A phenylalanine closes the chain of UPF0102 protein TR69_WS6001001271 from Candidatus Dojkabacteria, and it lay at one edge of the site addressed by this nanobody. The sequence used may be only one domain of the protein. All structures here were predicted, and every verdict on binding was computed from their interfaces, not measured.

Target: MGVTSRTKGNRAEHAAAGYLRSRGFEIVGRNYTIRGGEIDIIARDGEQVVFFEVKSSSGAMSAVEMVSERKRAVLIRTCRYWLQKHNASDADWRIDFVGVEMQKGRIERLVHLENAIF

Starting nanobody: QVQLVETGGGLVQPGGSLRLSCTASGFIDADQYHTWYRQAPGKQRELVAVIQVAGRYRNYTDSVRGRFTISRDNTKNMVYLQMNSLKPEDTAVYYCNVQGSTSWGQGTQVTVSS

The two are predicted to dock like this:
């Protein structure tokens, strides 16, 4: 493993973005960060704003992660802040989970679960 | 392409129980996840529970944790959702699926009402 965890996360996030584009999502933001929170990918699915939590993993088995109650609250607050700042407080929106297992710099597996954080 | 059929829904009083079944036909990779989603009128389809095909990992959305149990019979490609202590807010059409599939079954209606 010659790549740092930050670099691995960036590659997994980049791979997730490519996948999402191929599925018809319009990526409108990446790595949105405020004090106390961050959003990995922000996209539109038609009229709906979709926020993505992207997790990368390595090892023998990837697993779907349900974010902790604490992290969920932070993520939701961060998403609402983005909506407010972009004059989209009334927009239809959701938070999806994307799990990406990387091996040797390539996607081994990808899991996309719609509306998995609420 | 996986085909999915949900059964076991019905009308039940609050506090009651139901067991949903999902029959999946076609190839399912051991590395995939089976899911249960639900959709109430006027709301988005939302994740309820997930189980790993080849492992022991399972998880639930907070609103059903402790009341619902997802399980799988690997020999029959069947997934179940045992729903206990049902509440009116559990009223929805329930759908099973396999992660990555864009095909949905017709679902099974669960109605929790006095």
């Amino acid at each position: 493993m010659g790549v740092t965890s930050r670099t691995k996360g960036n590659r997994a996030e980049h791979a997730a973005a490519g996948y999402l584009r191929s599925r018809g999502f319009e990526i409108v933001g990446r790595n949105y960060t405020i004090r106390g929170g961050e959003i990995d990918i922000i996209a539109r699915d038609g009229e709906q704003v979709v926020f993505f939590e992207v997790k990368s993993s390595s090892g023998a088995m990837s697993a779907v992660e349900m974010v902790s109650e604490r992290k969920r609250a932070v993520l939701i607050r961060t998403c609402r802040y983005w909506l407010q700042k972009h004059n989209a407080s009334d927009a239809d929106w959701r938070i999806d989970f994307v799990g990406v297992e990387m091996q040797k710099g390539r996607i081994e597996r990808l899991v996309h679960l719609e509306n998995a954080i609420f | 392409q996986v085909q999915l059929v949900e059964t076991g829904g019905g009308l039940v009083q609050p506090g009651g129980s139901l067991r949903l079944s999902c029959t999946a036909s076609g190839f399912i990779d051991a590395d995939q996840y089976h899911t249960w989603y639900r959709q109430a009128p006027g709301k988005q389809r939302e994740l309820v529970a997930v189980i790993q095909v080849a492992g022991r990992y399972r998880n639930y959305t907070d609103s059903v944790r402790g009341r619902f149990t997802i399980s799988r019979d690997n020999t029959k490609n069947m997934v179940y959702l045992q729903m206990n202590s049902l509440k009116p807010e559990d009223t929805a059409v329930y759908y099973c699926n396999v992660q990555g599939s864009t095909s949905w079954g017709q679902g099974t209606q669960v109605t929790v009402s006095s």

Residues are numbered sequentially along each chain, not by an antibody scheme. Each step made swaps in the baseline, the best binder up to that point, and was compared with it.

## Step 1: CDR2 and CDR3

With N59→W and Q99→Y, predicted engagement of the target waned. Binder N59 had rested against target M66, and Q99 against target V111. The variant could not be placed reliably, so the cost could not be traced to either new ring.

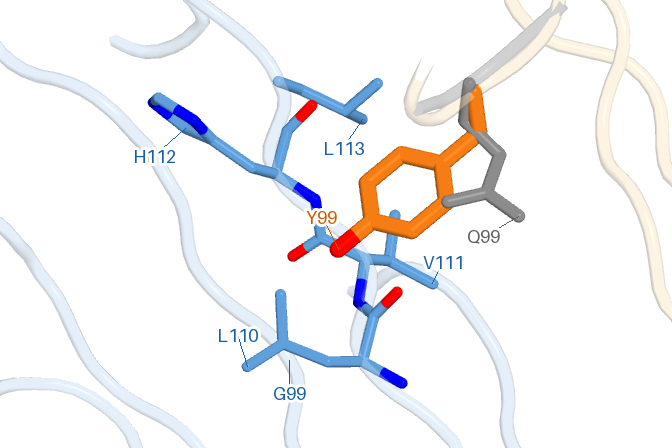
Q99→Y overlaid on the earlier pose near target L110 to L113, with the old side chain gray, the new one orange and target residues blue. Dashes in these pictures mark polar contacts in a single prediction; a bond that most other predictions lack is treated as absent in the text.

## Step 2: CDR1

Y33→K with T35→V was expected to lower affinity. Binder Y33 had hydrogen-bonded to the backbone of target S62 and leaned on V64, while T35 had no lasting partner. No dependable pose emerged, though a charged lysine may have been a poor substitute for a ring beside valine.

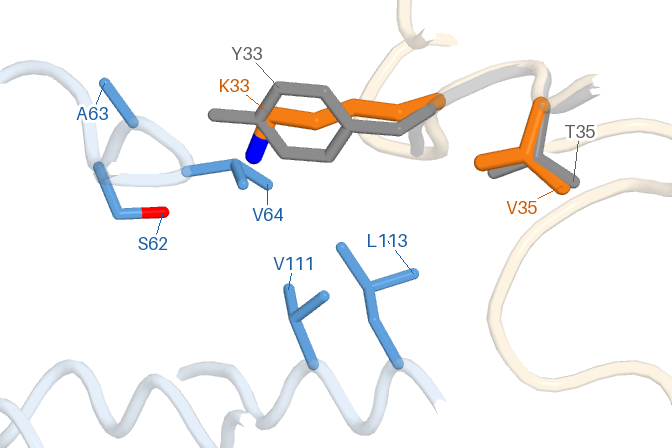
Y33→K and T35→V overlaid on the earlier pose, with target S62, V64, V111 and L113.

## Step 3: Position 33

The Y33→W form was predicted to perform about on a par with the baseline. Tryptophan gave up the hydrogen bond to target S62 but spanned target V64 and V111. Broader nonpolar contact plausibly offset the lost bond, and the tyrosine stayed.

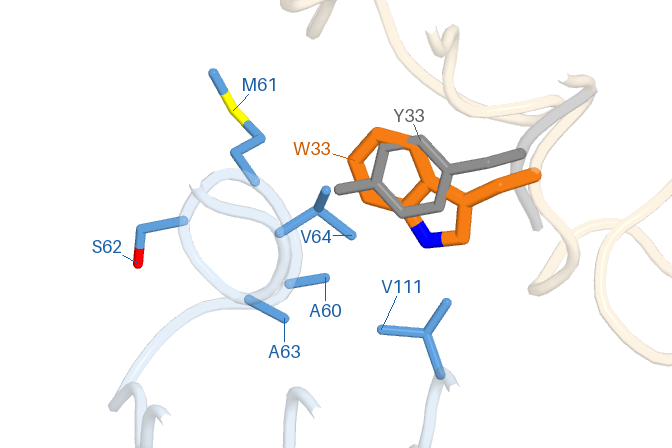
Y33→W with target A60 to V64 and V111.

## Step 4: CDR1 and CDR2

Modelled engagement weakened with D31→E, Y33→F, Y57→W and N59→Q. Binder D31 had formed a salt bridge with target R109, both tyrosines had bonded to the backbone of the target's S62–V64 loop, and N59 had met M66. Conservative as the swaps looked, the complex became uncertain and none could be singled out.

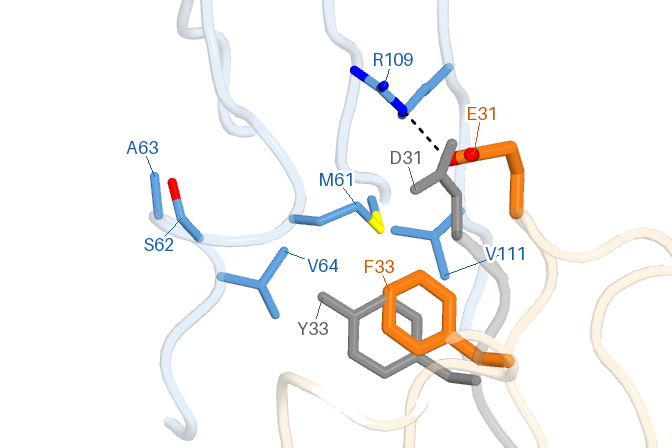
Y33→F and D31→E with target M61 to V64, R109 and V111.

## Step 5: Position 100

G100→P was expected to raise affinity greatly, and it entered the baseline. Neither residue held a steady contact at this CDR3 position, but neighbouring Q99 gained a hydrogen bond to the backbone of target H112 and contact with L113. Proline restricts a backbone that glycine leaves flexible, so it may have steadied the loop against this strand.

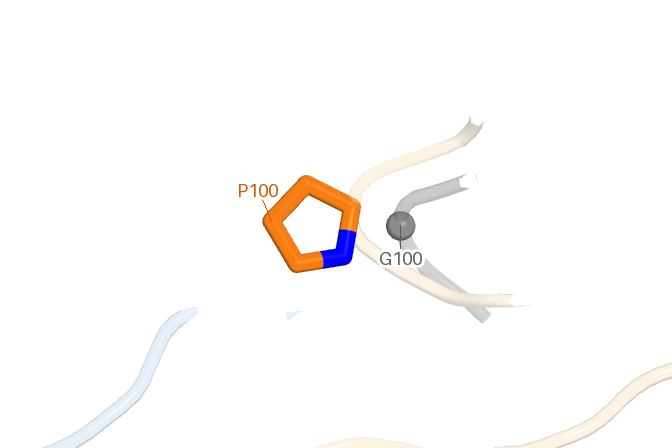
G100→P, with no target residue near enough to be drawn.

## Step 6: Positions 33 and 57

The form with Y33→F and Y57→E roughly matched the baseline in the prediction and was not kept. Phenylalanine lost the hydrogen bond that Y33 now made to target E101, but retained V111 and reached V64. Glutamate traded Y57's contacts with target S62 and E65 for M61. Neither tyrosine hydroxyl appeared essential here.

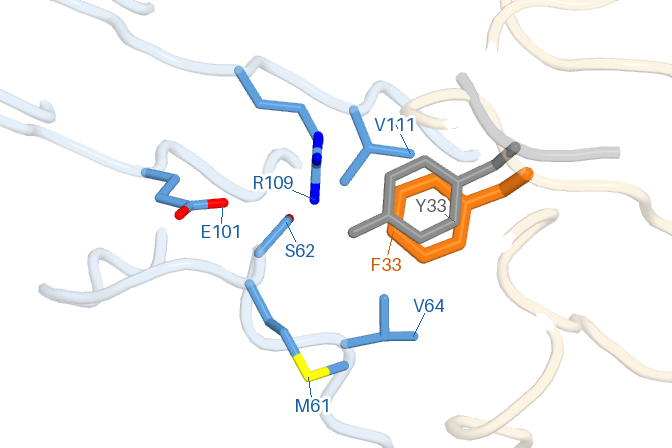
Y33→F with target M61, V64, E101, R109 and V111.

## Step 7: Position 35

Computed engagement fell with T35→S. The CDR1 threonine had only grazed target L113, and serine made no lasting contact, while binder Q99 lost its bond to target H112. The missing methyl group may have supported the local packing.

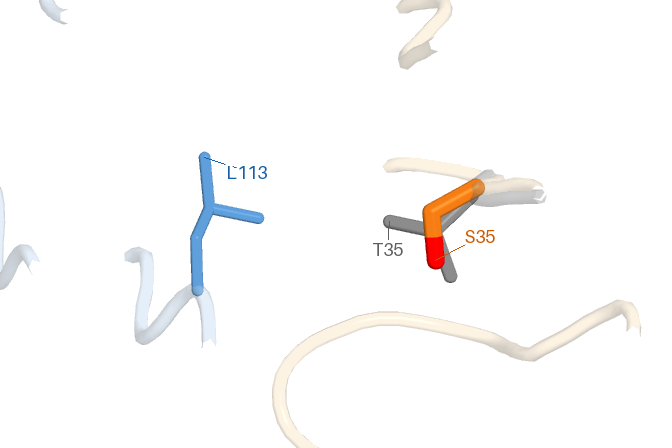
T35→S beside target L113.

## Step 8: Around CDR2

Y33→E, V50→A, Q52→E and Y57→L together were expected to lower affinity sharply. Binder Y33 had covered target M61, R109 and V111, and Y57 had met S62 and E65; the other two had no steady partners. No credible pose remained. Removing both rings while adding acids near target glutamates was a possible cause.

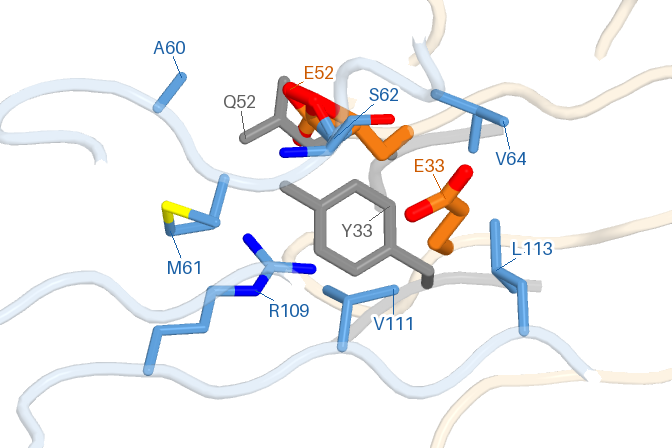
Y33→E and Q52→E with target A60 to S62, V64, R109, V111 and L113.

## Step 9: Positions 58 and 59

The form with R58→S and N59→Y was predicted to outperform the baseline and replaced it. Position 58 brushed target E65 before and after. Asparagine 59 had met only E65, whereas tyrosine also covered target M61 and V64, and binder V50 gained target L113. The ring's wider nonpolar footprint was the likelier contributor, although the swaps were not separated.

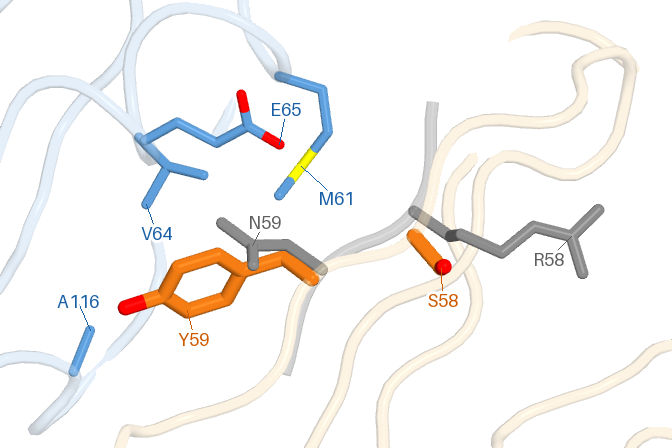
N59→Y and R58→S with target M61, V64, E65 and A116.

## Step 10: CDR2 and position 101

Predicted engagement declined with Y57→I, S58→L, Y59→V and S101→W. The binder moved: I57 kept target S62 but lost M61, L58 had no partner, and V59 merely skimmed V64. In CDR3, W101 only brushed target Y19 and R23. The shorter, branched side chains apparently covered the target loop less well than the tyrosines.

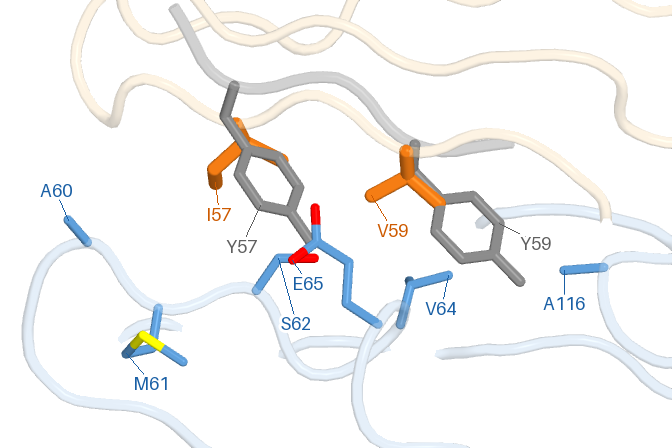
Y59→V and Y57→I with target A60 to S62, V64, E65 and A116.

## Step 11: Position 50

V50→Y was expected to reduce affinity substantially. Valine had sat against target M61 and L113. Tyrosine kept L113 and gained V64, including a backbone hydrogen bond, but binder L47 lost target L113 and Q99 lost packing with H112. The extra bulk probably displaced its neighbours at a cost the new bond could not repay.

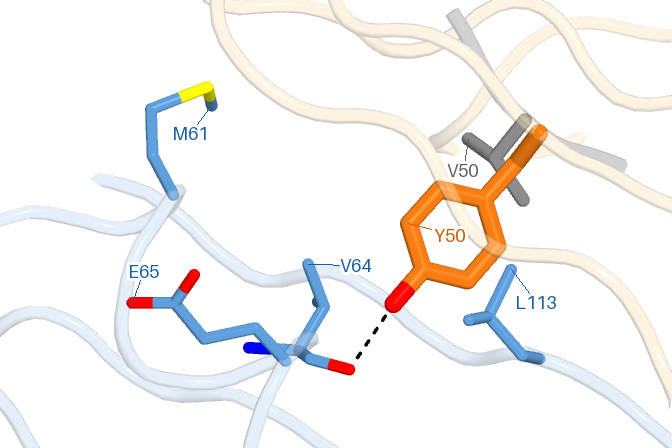
V50→Y with target M61, V64, E65 and L113.

## Step 12: Positions 33 and 57

The form with Y33→N and Y57→N fared far worse than the baseline in the model. Binder Y33 had lain against target M61 and V111, and Y57 against M61 and S62. The asparagines made only glancing contact, suggesting that small amides could not cover this largely nonpolar patch.

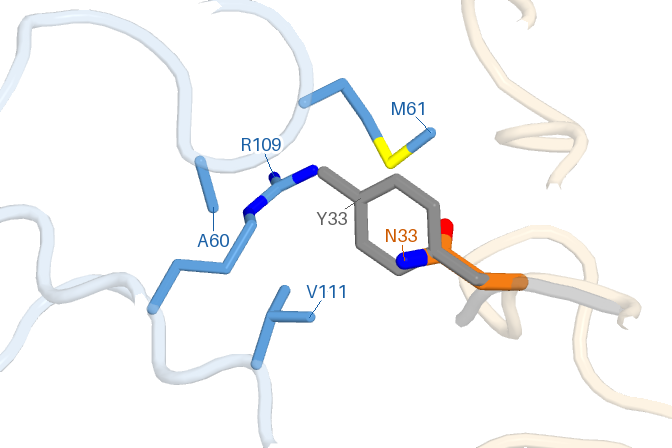
Y33→N with target A60, M61, R109 and V111.

## Step 13: All three CDRs

Predicted engagement intensified with Q32→Y, Y33→W, Q52→D and Q99→A, and all four joined the baseline. In a shifted pose, W33 added target S62 and A63 to M61 and V111. Y32 had no steady partner, and D52 only brushed the target loop. A99 gave up glutamine's bond to target H112, while binder P100 gained target Y19 and Y59 moved onto M66.

A smaller residue at 99 may have allowed this reseating. No swap could take sole credit, and Y33→W alone had been neutral in the starting binder.

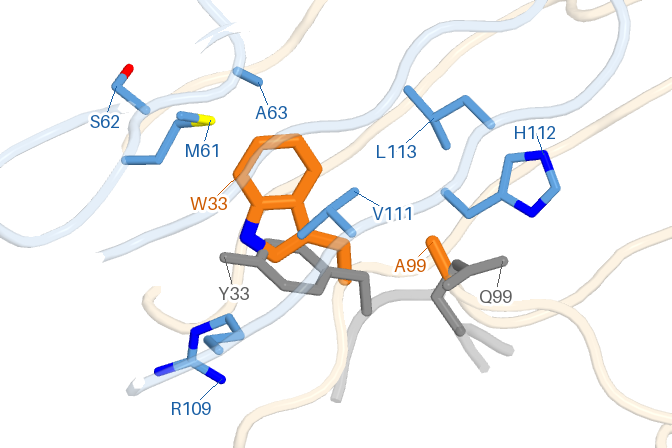
Y33→W and Q99→A with target M61 to A63, R109 and V111 to L113.

## Step 14: Position 58

S58→T was expected to leave affinity about intact and was not adopted. Serine had grazed target A63, and threonine grazed A63 and V64. This peripheral position seemed indifferent to an added methyl group.

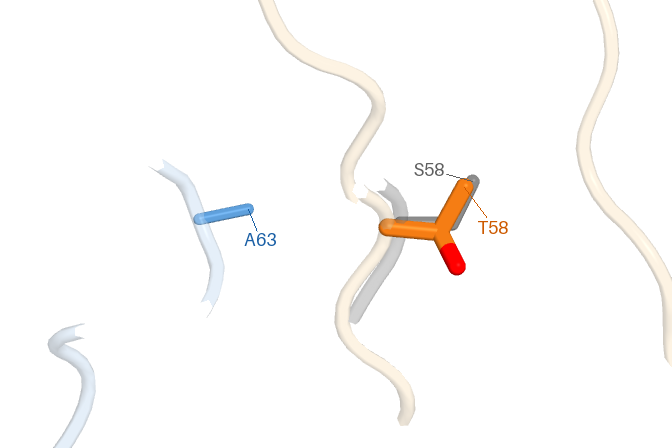
S58→T beside target A63.

## Step 15: Position 31

The D31→W form came out about level with the baseline in the prediction, so aspartate remained. D31 had touched target R109 and bonded to it through the backbone, whereas tryptophan found no lasting partner. Binder Y32 took up contact with R109, which may have compensated.

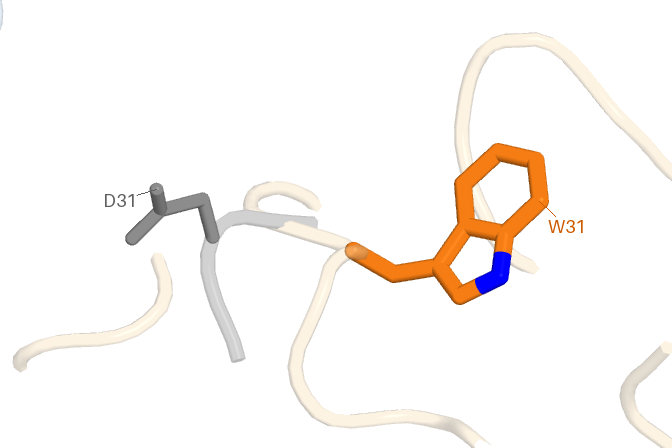
D31→W, with the old binder overlaid on the new pose and no target residue near enough to be drawn.

## Step 16: Across the loops

Modelled engagement dropped steeply with D31→W, W33→L, Y59→E and S101→Y. The binder reoriented, and W31 spread over target residues including A63, M66 and V111. However, L33 lost target M61 and V111, E59 left M66 for S68, and Y101 lost serine's hydrogen bonds to target R23 and E114. Since D31→W alone was tolerated, the other swaps or their combination were probably responsible.

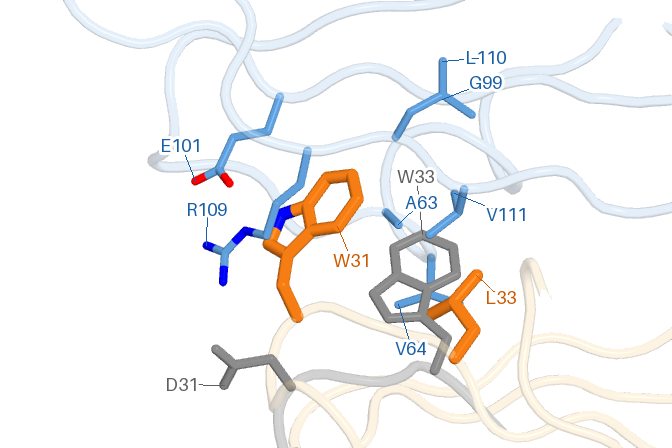
D31→W and W33→L, with the old binder overlaid on the new pose, near target A63, V64, E101 and R109 to V111.

## Step 17: Positions 59 and 100

Y59→I with P100→K was expected to lower affinity markedly. Binder Y59 had rested on target M66, and P100 had nestled among target Y19, L110 and H112. The variant had no trustworthy pose. Lysine would loosen the loop and put a positive charge near target R23, but the loss of Y59 could also have mattered.

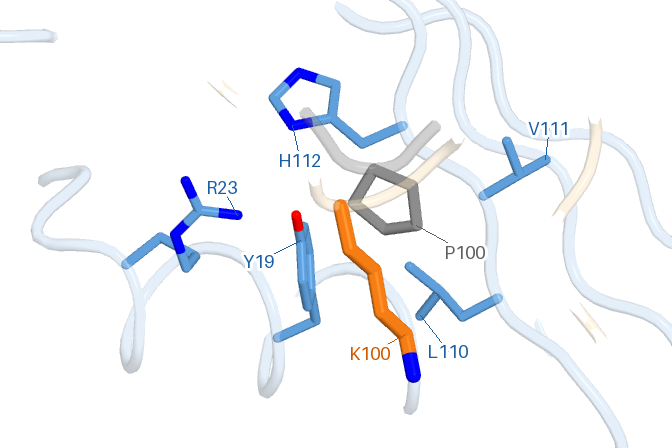
P100→K with target Y19, R23 and L110 to H112.

## Step 18: Positions 57 and 99

The form with Y57→E and A99→I was predicted to fall far below the baseline. Glutamate exchanged tyrosine's hold on target S62, A63 and V64 for M61. Isoleucine pressed on target V111 and L113 where alanine had touched lightly, and binder W33 lost target S62 and A63. Y57→E had been tolerated in step 6, so either crowding at 99 or a greater need for Y57 in this pose could explain the drop.

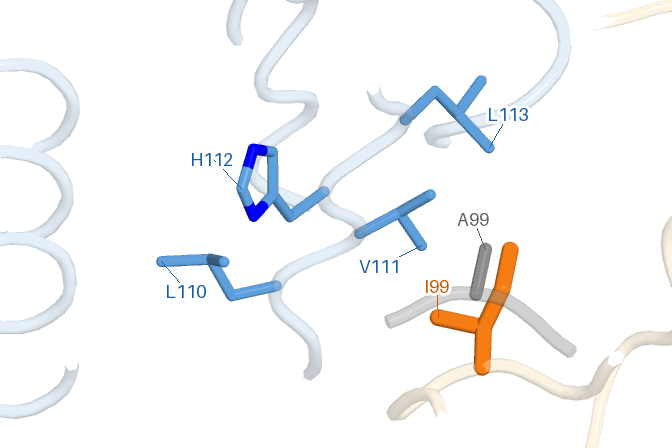
A99→I with target L110 to L113.

## Step 19: Position 59

Computed engagement waned sharply with Y59→N. Restoring the original asparagine reduced firm contact with target M66 to light touches along V64 to M66, and binder Y57 and P100 lost target V64 and Y19 respectively. This lone swap suggested that the ring helped seat the whole binder, supporting its role in step 9.

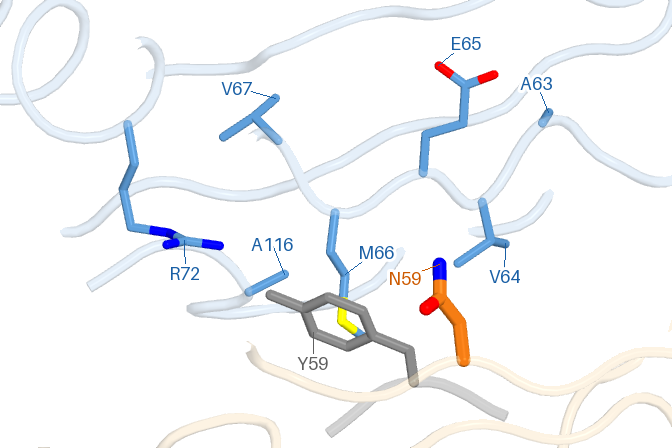
Y59→N with target A63 to V67, R72 and A116.

## What the predictions favored

The best design came from step 13, with a confidently modelled interface and predicted binding far better than the start. It carried Q32→Y, Y33→W, Q52→D, R58→S, N59→Y, Q99→A and G100→P.

Final nanobody: QVQLVETGGGLVQPGGSLRLSCTASGFIDADYWHTWYRQAPGKQRELVAVIDVAGRYSYYTDSVRGRFTISRDNTKNMVYLQMNSLKPEDTAVYYCNVAPSTSWGQGTQVTVSS

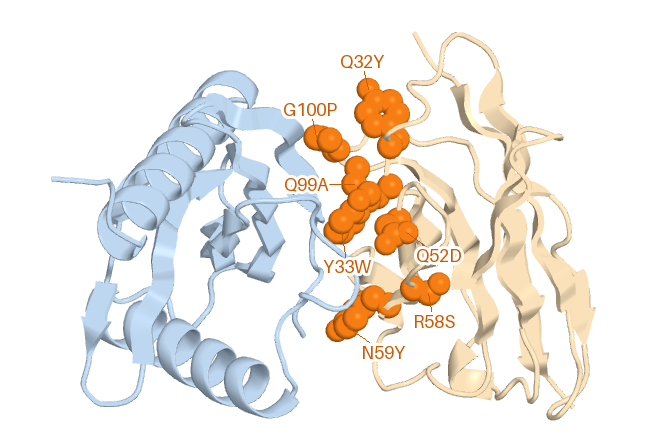
The final complex, with the target pale blue, the binder pale orange and side chains that differ from the start as orange spheres.

The binder's framework held the target's tail: Y37 bonded to E114, R45 and L47 to N115, and E46 and T61 flanked F118. Binder D62 also formed a salt bridge with target R72. These positions were never varied, so their preferences remained untested.

The predictions favored aromatic cover over the target's M61–M66 loop and V111: a ring at binder position 33, tyrosine at 59 and, less certainly, tyrosine at 57. Near target L113, they favored the compact V50 and T35. In CDR3 they favored proline at 100, which ended up against target Y19, L110 and H112, with the small A99 and hydrogen-bonding S101 beside it, though those two were only changed in combinations. Positions 31 and 58 tolerated the single swaps tried.

The changes to avoid were a bulky ring at 50, serine at 35 and asparagine at 59. Combinations that put non-aromatic residues at 33 or large ones at 99 also consistently lowered predicted binding.